Biochemist: A phenylalanine at the start of a helix stands out in this site on methylated-DNA--protein-cysteine methyltransferase, a DNA repair protein.

The target is: MFYRYLPSPLGPLLLAGDDQGLRMLHMDAAQPWELAEDWQPASNQLDDVARQLDQYFARQREQFEVRLAPQGTPFQREVWQALQRIPYGTTCSYGELAQAIGNPRSVRAVGTANGANPIAIIIPCHRVIGSNGTLTGFAGGIERKQILLELEGTWLI

The starting minibinder is: MIRLINFGYNREEDFYYLEFEDDDGRYIVVVWDGDEEDPDDPDNYDYYADAEEFDDSEIREVVSMAAETVRRARQ

Co-folded model of the target and the binder:
Amino acid sequence: MFYRYLPSPLGPLLLAGDDQGLRMLHMDAAQPWELAEDWQPASNQLDDVARQLDQYFARQREQFEVRLAPQGTPFQREVWQALQRIPYGTTCSYGELAQAIGNPRSVRAVGTANGANPIAIIIPCHRVIGSNGTLTGFAGGIERKQILLELEGTWLI
Amino acid sequence: MIRLINFGYNREEDFYYLEFEDDDGRYIVVVWDGDEEDPDDPDNYDYYADAEEFDDSEIREVVSMAAETVRRARQ
């Protein structure tokens, strides 16, 4: 696994990946992240991902072209795949996401999988909101979720 | 063989979330509300994913494993 940190408007981001693709984007890197012993600092392997994220935060990119390799259970991967279909500048509810994966009553399970997303921003878990417009189920915190939605032009009441 | 592949607790909404997978690639997701009294009672769970493909014996096995996991987590 190769890794790097990236400065951002949300604070430092931790990126990690391997030959299969990007595995992690963690937004809460203000505390020292406990890295596995076999993780190595990236030389240039994450430069393209970092450039795309810089473009996203500068409002110069709305879609990512990154090979993703998130590790998770079959249910988690199904939810994360459905998240990737939510367009930039839009939102959906947890109930709509549950319907999209063919499990319309699984709202709480879907919310749990959404919060377990290992590749924040690029897999857009921030675009899922409560049916009443509440900002819940986001691992990076409500404030970061609001910043991402506002950056994309999504207004929450 | 049915095995636990993921387990979590949602503190805000007070529920437990468990995922199981078998050797054939079927997977079942179960949710147990933290205010339910008996985690050994199959009727106290919500079932998702491939749950309808699991027979009564398999569901009892899932519930037994879930109840054991939940009880350890609450200690």

Structural biologist: That is target Phe75, which the binder's sheet faces along with Thr73, Arg108 and their neighbours. The structures are predicted, and every change in binding is computed from them rather than measured.

Biochemist: I5Y, in the binder's first strand: good idea or bad idea for binding?

Structural biologist: Bad idea; predicted binding drops sharply. Binder Ile5 rests against target Thr73, and with tyrosine the complex cannot be placed reliably. The ring may be too bulky.

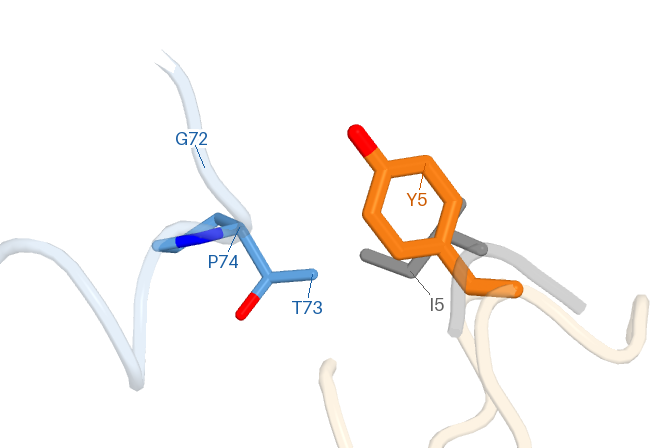
I5Y near target Thr73 and Pro74, with the old side chain gray, the new one orange and target residues blue. Throughout, dashed lines are the polar contacts of just the one model drawn; the text goes by what most predictions agree on, which may be fewer bonds.

Biochemist: What would you expect Y48H, in the fourth strand, to do?

Structural biologist: Probably nothing much. Binder Tyr48 touches target Arg105, Ser106 and Ala109 and hydrogen-bonds to the Arg105 backbone. Histidine keeps only Ser106, so the other contacts seem dispensable here. The starting design remains our baseline, the best so far.

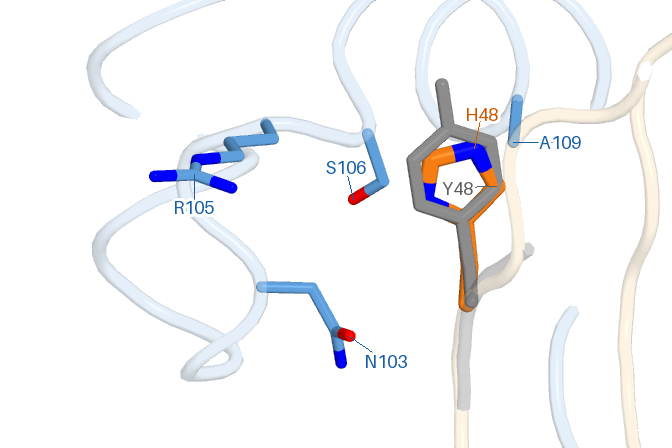
Y48H with target Arg105, Ser106 and Ala109.

Biochemist: Is the F15Y candidate predicted to bind more weakly than the baseline, or more strongly?

Structural biologist: Far more weakly, most likely. Binder Phe15, in the second strand, lies against target Arg108. Adding a hydroxyl leaves no trustworthy binding mode, perhaps because the spot cannot take a longer side chain.

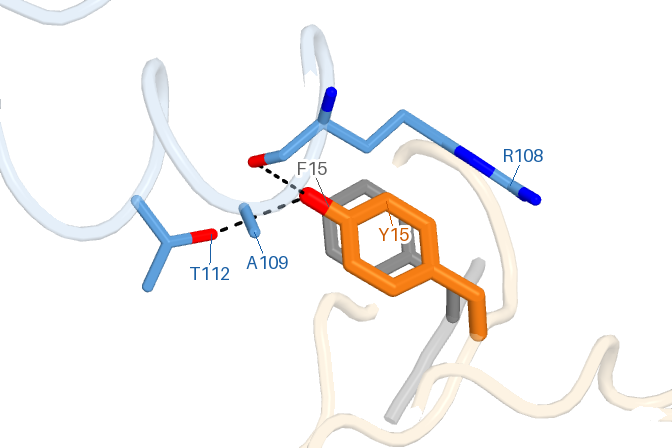
F15Y beside target Arg108, Ala109 and Thr112.

Biochemist: Is Y27N, in the third strand, a good idea or a bad one?

Structural biologist: Neither, really. Modelled binding holds steady, and the baseline stays. Binder Tyr27 covers target Pro74 and Phe75 and hydrogen-bonds to Glu78. Asparagine keeps Pro74 and bonds to the Phe75 backbone, which may offset the losses.

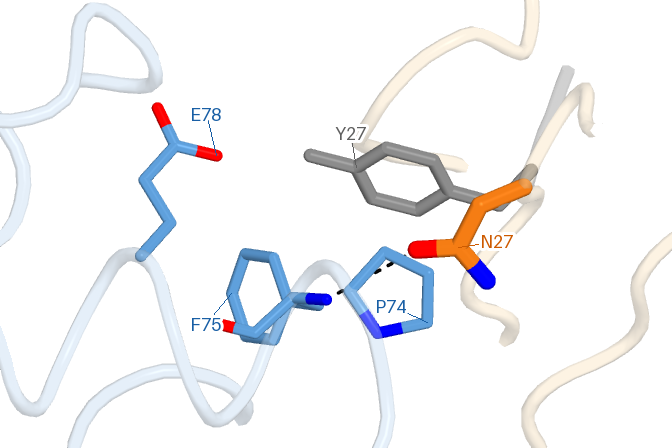
Y27N with target Pro74, Phe75 and Glu78.

Biochemist: What would you expect F15W to do to binding, if anything?

Structural biologist: Probably weaken it. The binder's phenylalanine contact with target Arg108 gives way to an uncertain arrangement. Tryptophan costs less than tyrosine, so size alone cannot explain the preference.

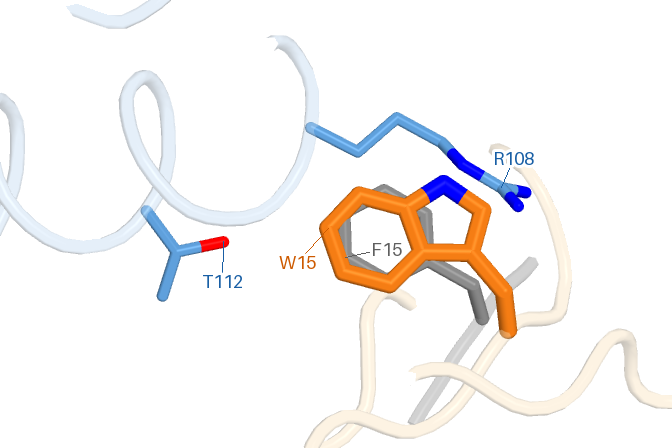
F15W near target Arg108 and Thr112.

Biochemist: Is predicted binding weaker or stronger with Y17H, in the second strand?

Structural biologist: Much stronger, most likely, and this candidate becomes the baseline. Binder Tyr17 touches target Phe75, Ala109 and Thr112. Histidine keeps the latter two, while binder Glu19 now reaches Phe75. The smaller ring may let the sheet settle more comfortably.

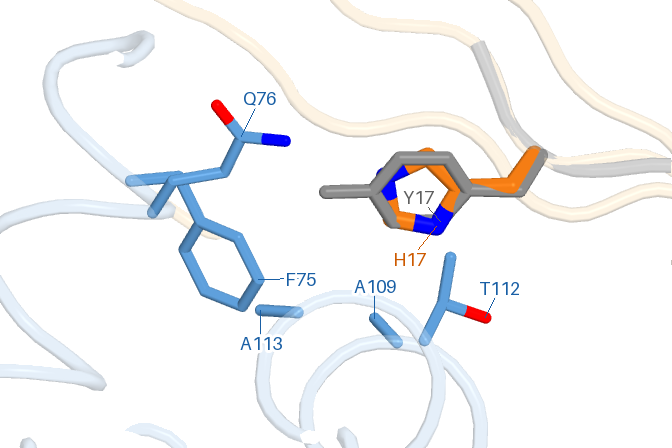
Y17H among target Phe75, Ala109 and Thr112.

Biochemist: Y48D: good idea or bad?

Structural biologist: Bad; computed binding falls steeply, with no dependable placement. A short, charged aspartate probably cannot replace the ring's packing along target Arg105, Ser106 and Ala109, despite the positive charge nearby.

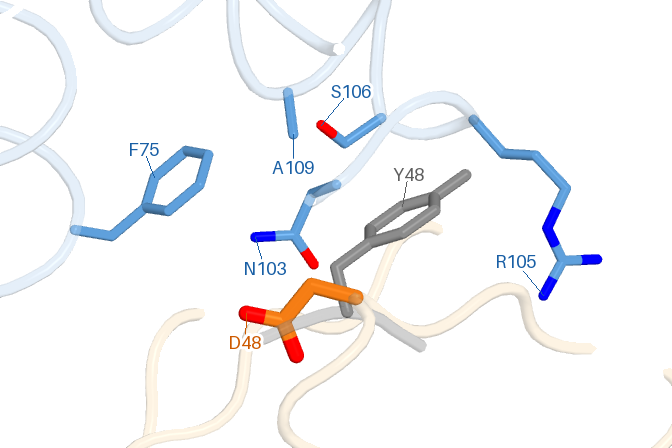
Y48D laid onto the earlier design's pose, with target Arg105, Ser106 and Ala109.

Biochemist: What do you expect from A49G, in the loop after the fourth strand?

Structural biologist: Much weaker binding is expected. The backbone of binder Ala49 hydrogen-bonds to target Asn103, and with glycine the docking is unclear. Glycine could make that same bond, so the contacts don't explain the loss.

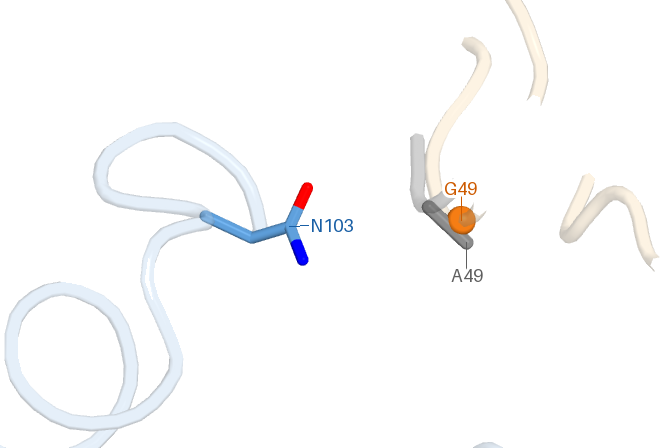
A49G beside target Asn103.

Biochemist: Is Y48H expected to bind more weakly or more strongly now that the binder has His17?

Structural biologist: More weakly, most likely. The new histidine touches target Phe75, Ile101, Asn103 and Ser106, hydrogen-bonding to the last, but gives up Arg105 and Ala109. The backbone bond to Asn103 passes from binder Ala49 to Tyr47, and binder Val31 meets target Arg108. That suggests a shifted, less favourable fit.

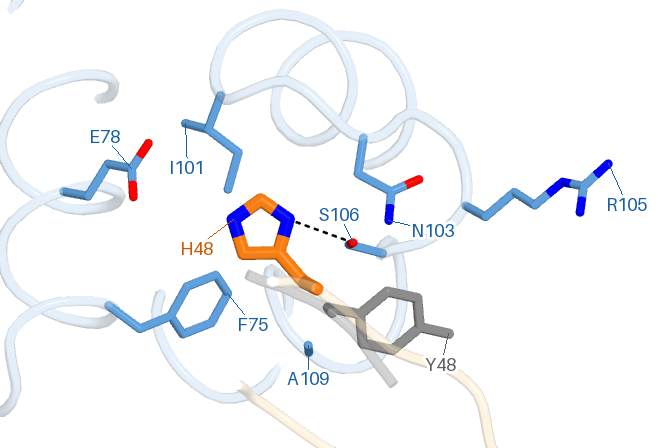
Y48H with target Phe75, Ile101, Asn103 and Ser106.

Biochemist: E19T+V29I+Y48L, across three strands: good idea or bad?

Structural biologist: Bad; predicted affinity drops heavily, and no clear complex emerges. In the baseline, binder Glu19 hydrogen-bonds to target Thr73, binder Glu19 and Val29 touch target Phe75, and binder Tyr48 lies along the target's Arg105 loop. No single mutation can be blamed.

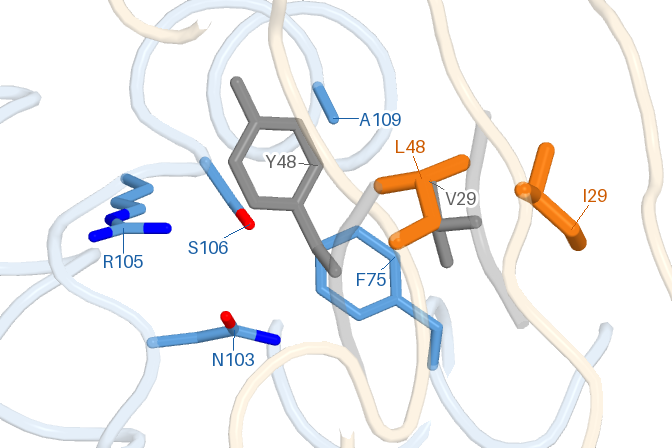
Y48L and V29I near target Phe75, Arg105 and Ser106.

Biochemist: What would D46E+Y48H+A49G, in the fourth strand and adjoining loop, do?

Structural biologist: It is predicted to strengthen binding, and all three mutations carry forward. Binder Glu46 preserves the salt bridge to target Arg108, and binder Gly49 the backbone bond to target Asn103. Binder His48 touches target Arg105 and Ser106, without tyrosine's hydrogen bond. Y48H and A49G each hurt this same baseline alone, so the mutations may accommodate one another. Glutamate's longer reach could help, but no candidate isolates it.

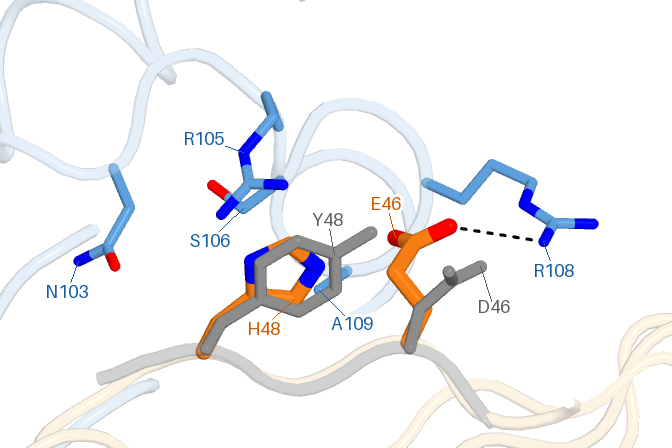
Y48H and D46E with target Arg105, Ser106 and Arg108.

Biochemist: Is E13I, in a binder loop, predicted to be weaker or stronger than that new baseline?

Structural biologist: Far weaker, most likely. Binder Glu13 only grazes target Arg108, whereas isoleucine presses against it, as does binder Val31. Binder Asn10 gains a hydrogen bond to target Thr112, but binder Asp33 loses its salt bridge to Arg108. Packing seems a poor substitute for negative charge around this arginine.

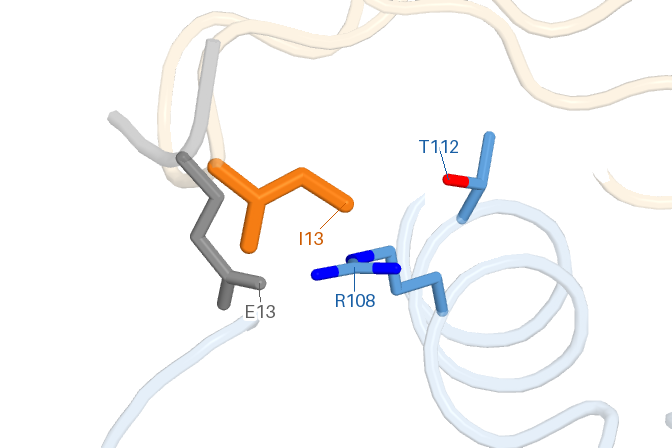
E13I near target Arg108 and Thr112.

Biochemist: Is Y27H good or bad for binding?

Structural biologist: Bad; the computed loss is large. Histidine retains target Pro74 but loses Phe75 and Glu78, and binder Gly49 lets go of target Asn103. Unlike asparagine in the starting design, it gains no backbone bond, which may explain the difference.

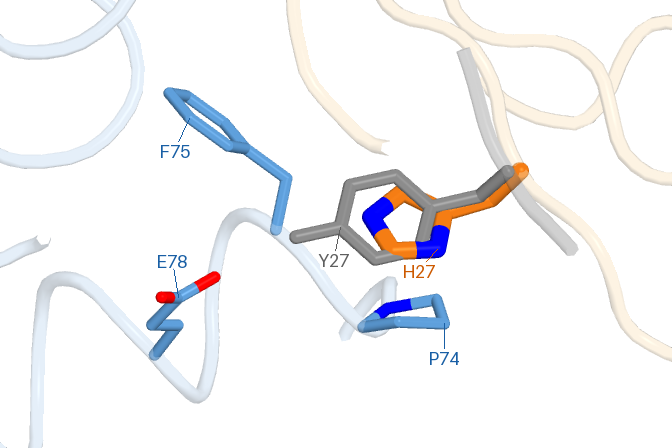
Y27H beside target Pro74, Phe75 and Glu78.

Biochemist: What effect would you expect from I5E?

Structural biologist: Probably a severe weakening. Glutamate hardly reaches target Thr73, and a new contact between binder Glu21 and target Pro74 doesn't compensate. Together with I5Y, this suggests the position needs a compact hydrophobic side chain.

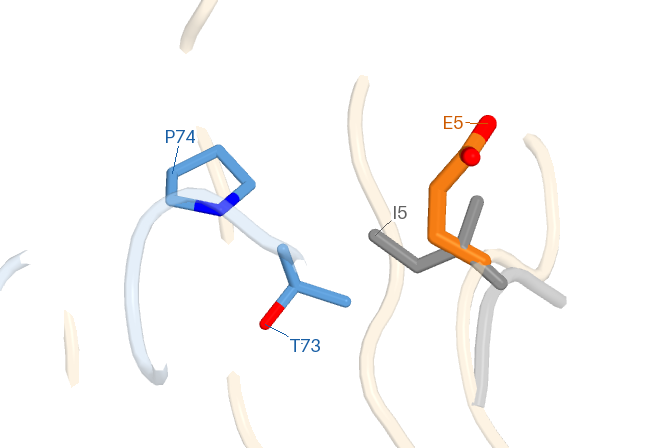
I5E with target Thr73 and Pro74.

Biochemist: Is the H48L candidate predicted to bind more weakly or more strongly?

Structural biologist: Much more weakly, most likely. Binder His48 sits against target Arg105 and Ser106, while leucine leaves the binder's position in doubt. That polar loop may prefer a flat ring with polar atoms.

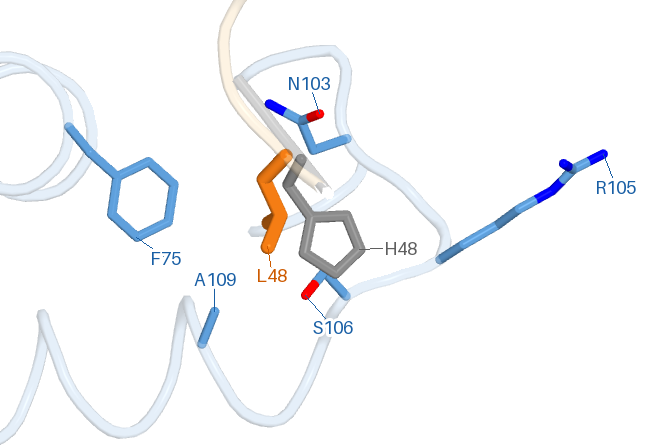
H48L near target Asn103, Arg105 and Ser106.

Biochemist: G8V, in the first strand: good idea or bad?

Structural biologist: Good idea; predicted affinity rises, and the mutation is kept. Binder Gly8 has no consistent target contact, whereas valine reaches target Thr112. Valine also suits a strand better than glycine, so it may steady the sheet.

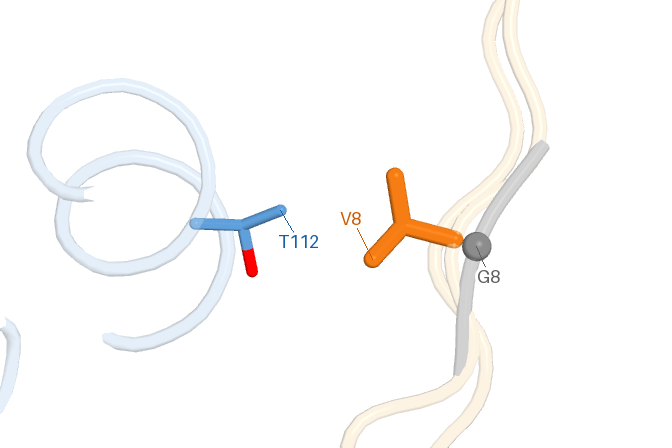
G8V beside target Thr112.

Biochemist: Which candidate comes out best overall?

Structural biologist: The one carrying G8V+Y17H+D46E+Y48H+A49G, which has a confidently modelled interface and is predicted to bind far better than the start.

Its sequence is: MIRLINFVYNREEDFYHLEFEDDDGRYIVVVWDGDEEDPDDPDNYEYHGDAEEFDDSEIREVVSMAAETVRRARQ

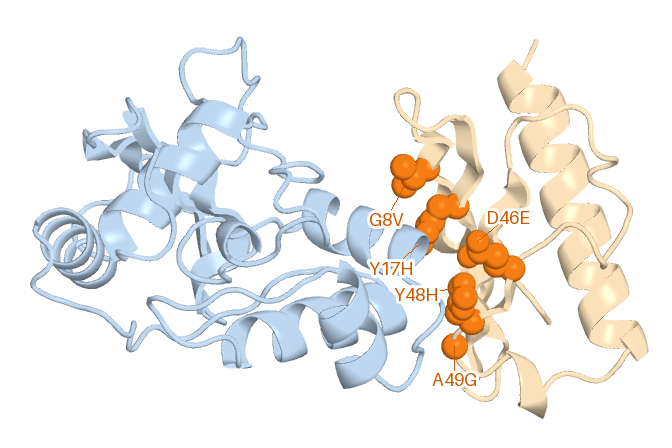
The whole final complex, with the target pale blue, the binder pale orange and side chains that differ from the start as orange spheres.

Biochemist: So what does this target want from a binder?

Structural biologist: Around target Thr73, Pro74 and Phe75, the predictions favour a binder with compact, hydrophobic Ile5 and hydrogen-bonding Glu19 and Tyr27, alongside Asn6 and Val29. Asparagine also serves at 27, at least in the starting design. Against target Thr112, they favour modest side chains: binder Val8 and His17, the latter also touching target Phe75 and Ala109 in the final complex. Target Arg108 is best met by binder Phe15, salt bridges from Asp33 and Glu46, and Glu13 nearby.

At the target's Asn103 to Ser106 loop, they favour a polar ring at binder position 48 and a backbone bond from 49, with His48 and Gly49 adopted together with Glu46. In the binder, they argue against tyrosine or glutamate at 5, larger rings at 15, histidine at 27, aspartate or leucine at 48, and trading acidic residues near the target's Arg108 for extra packing.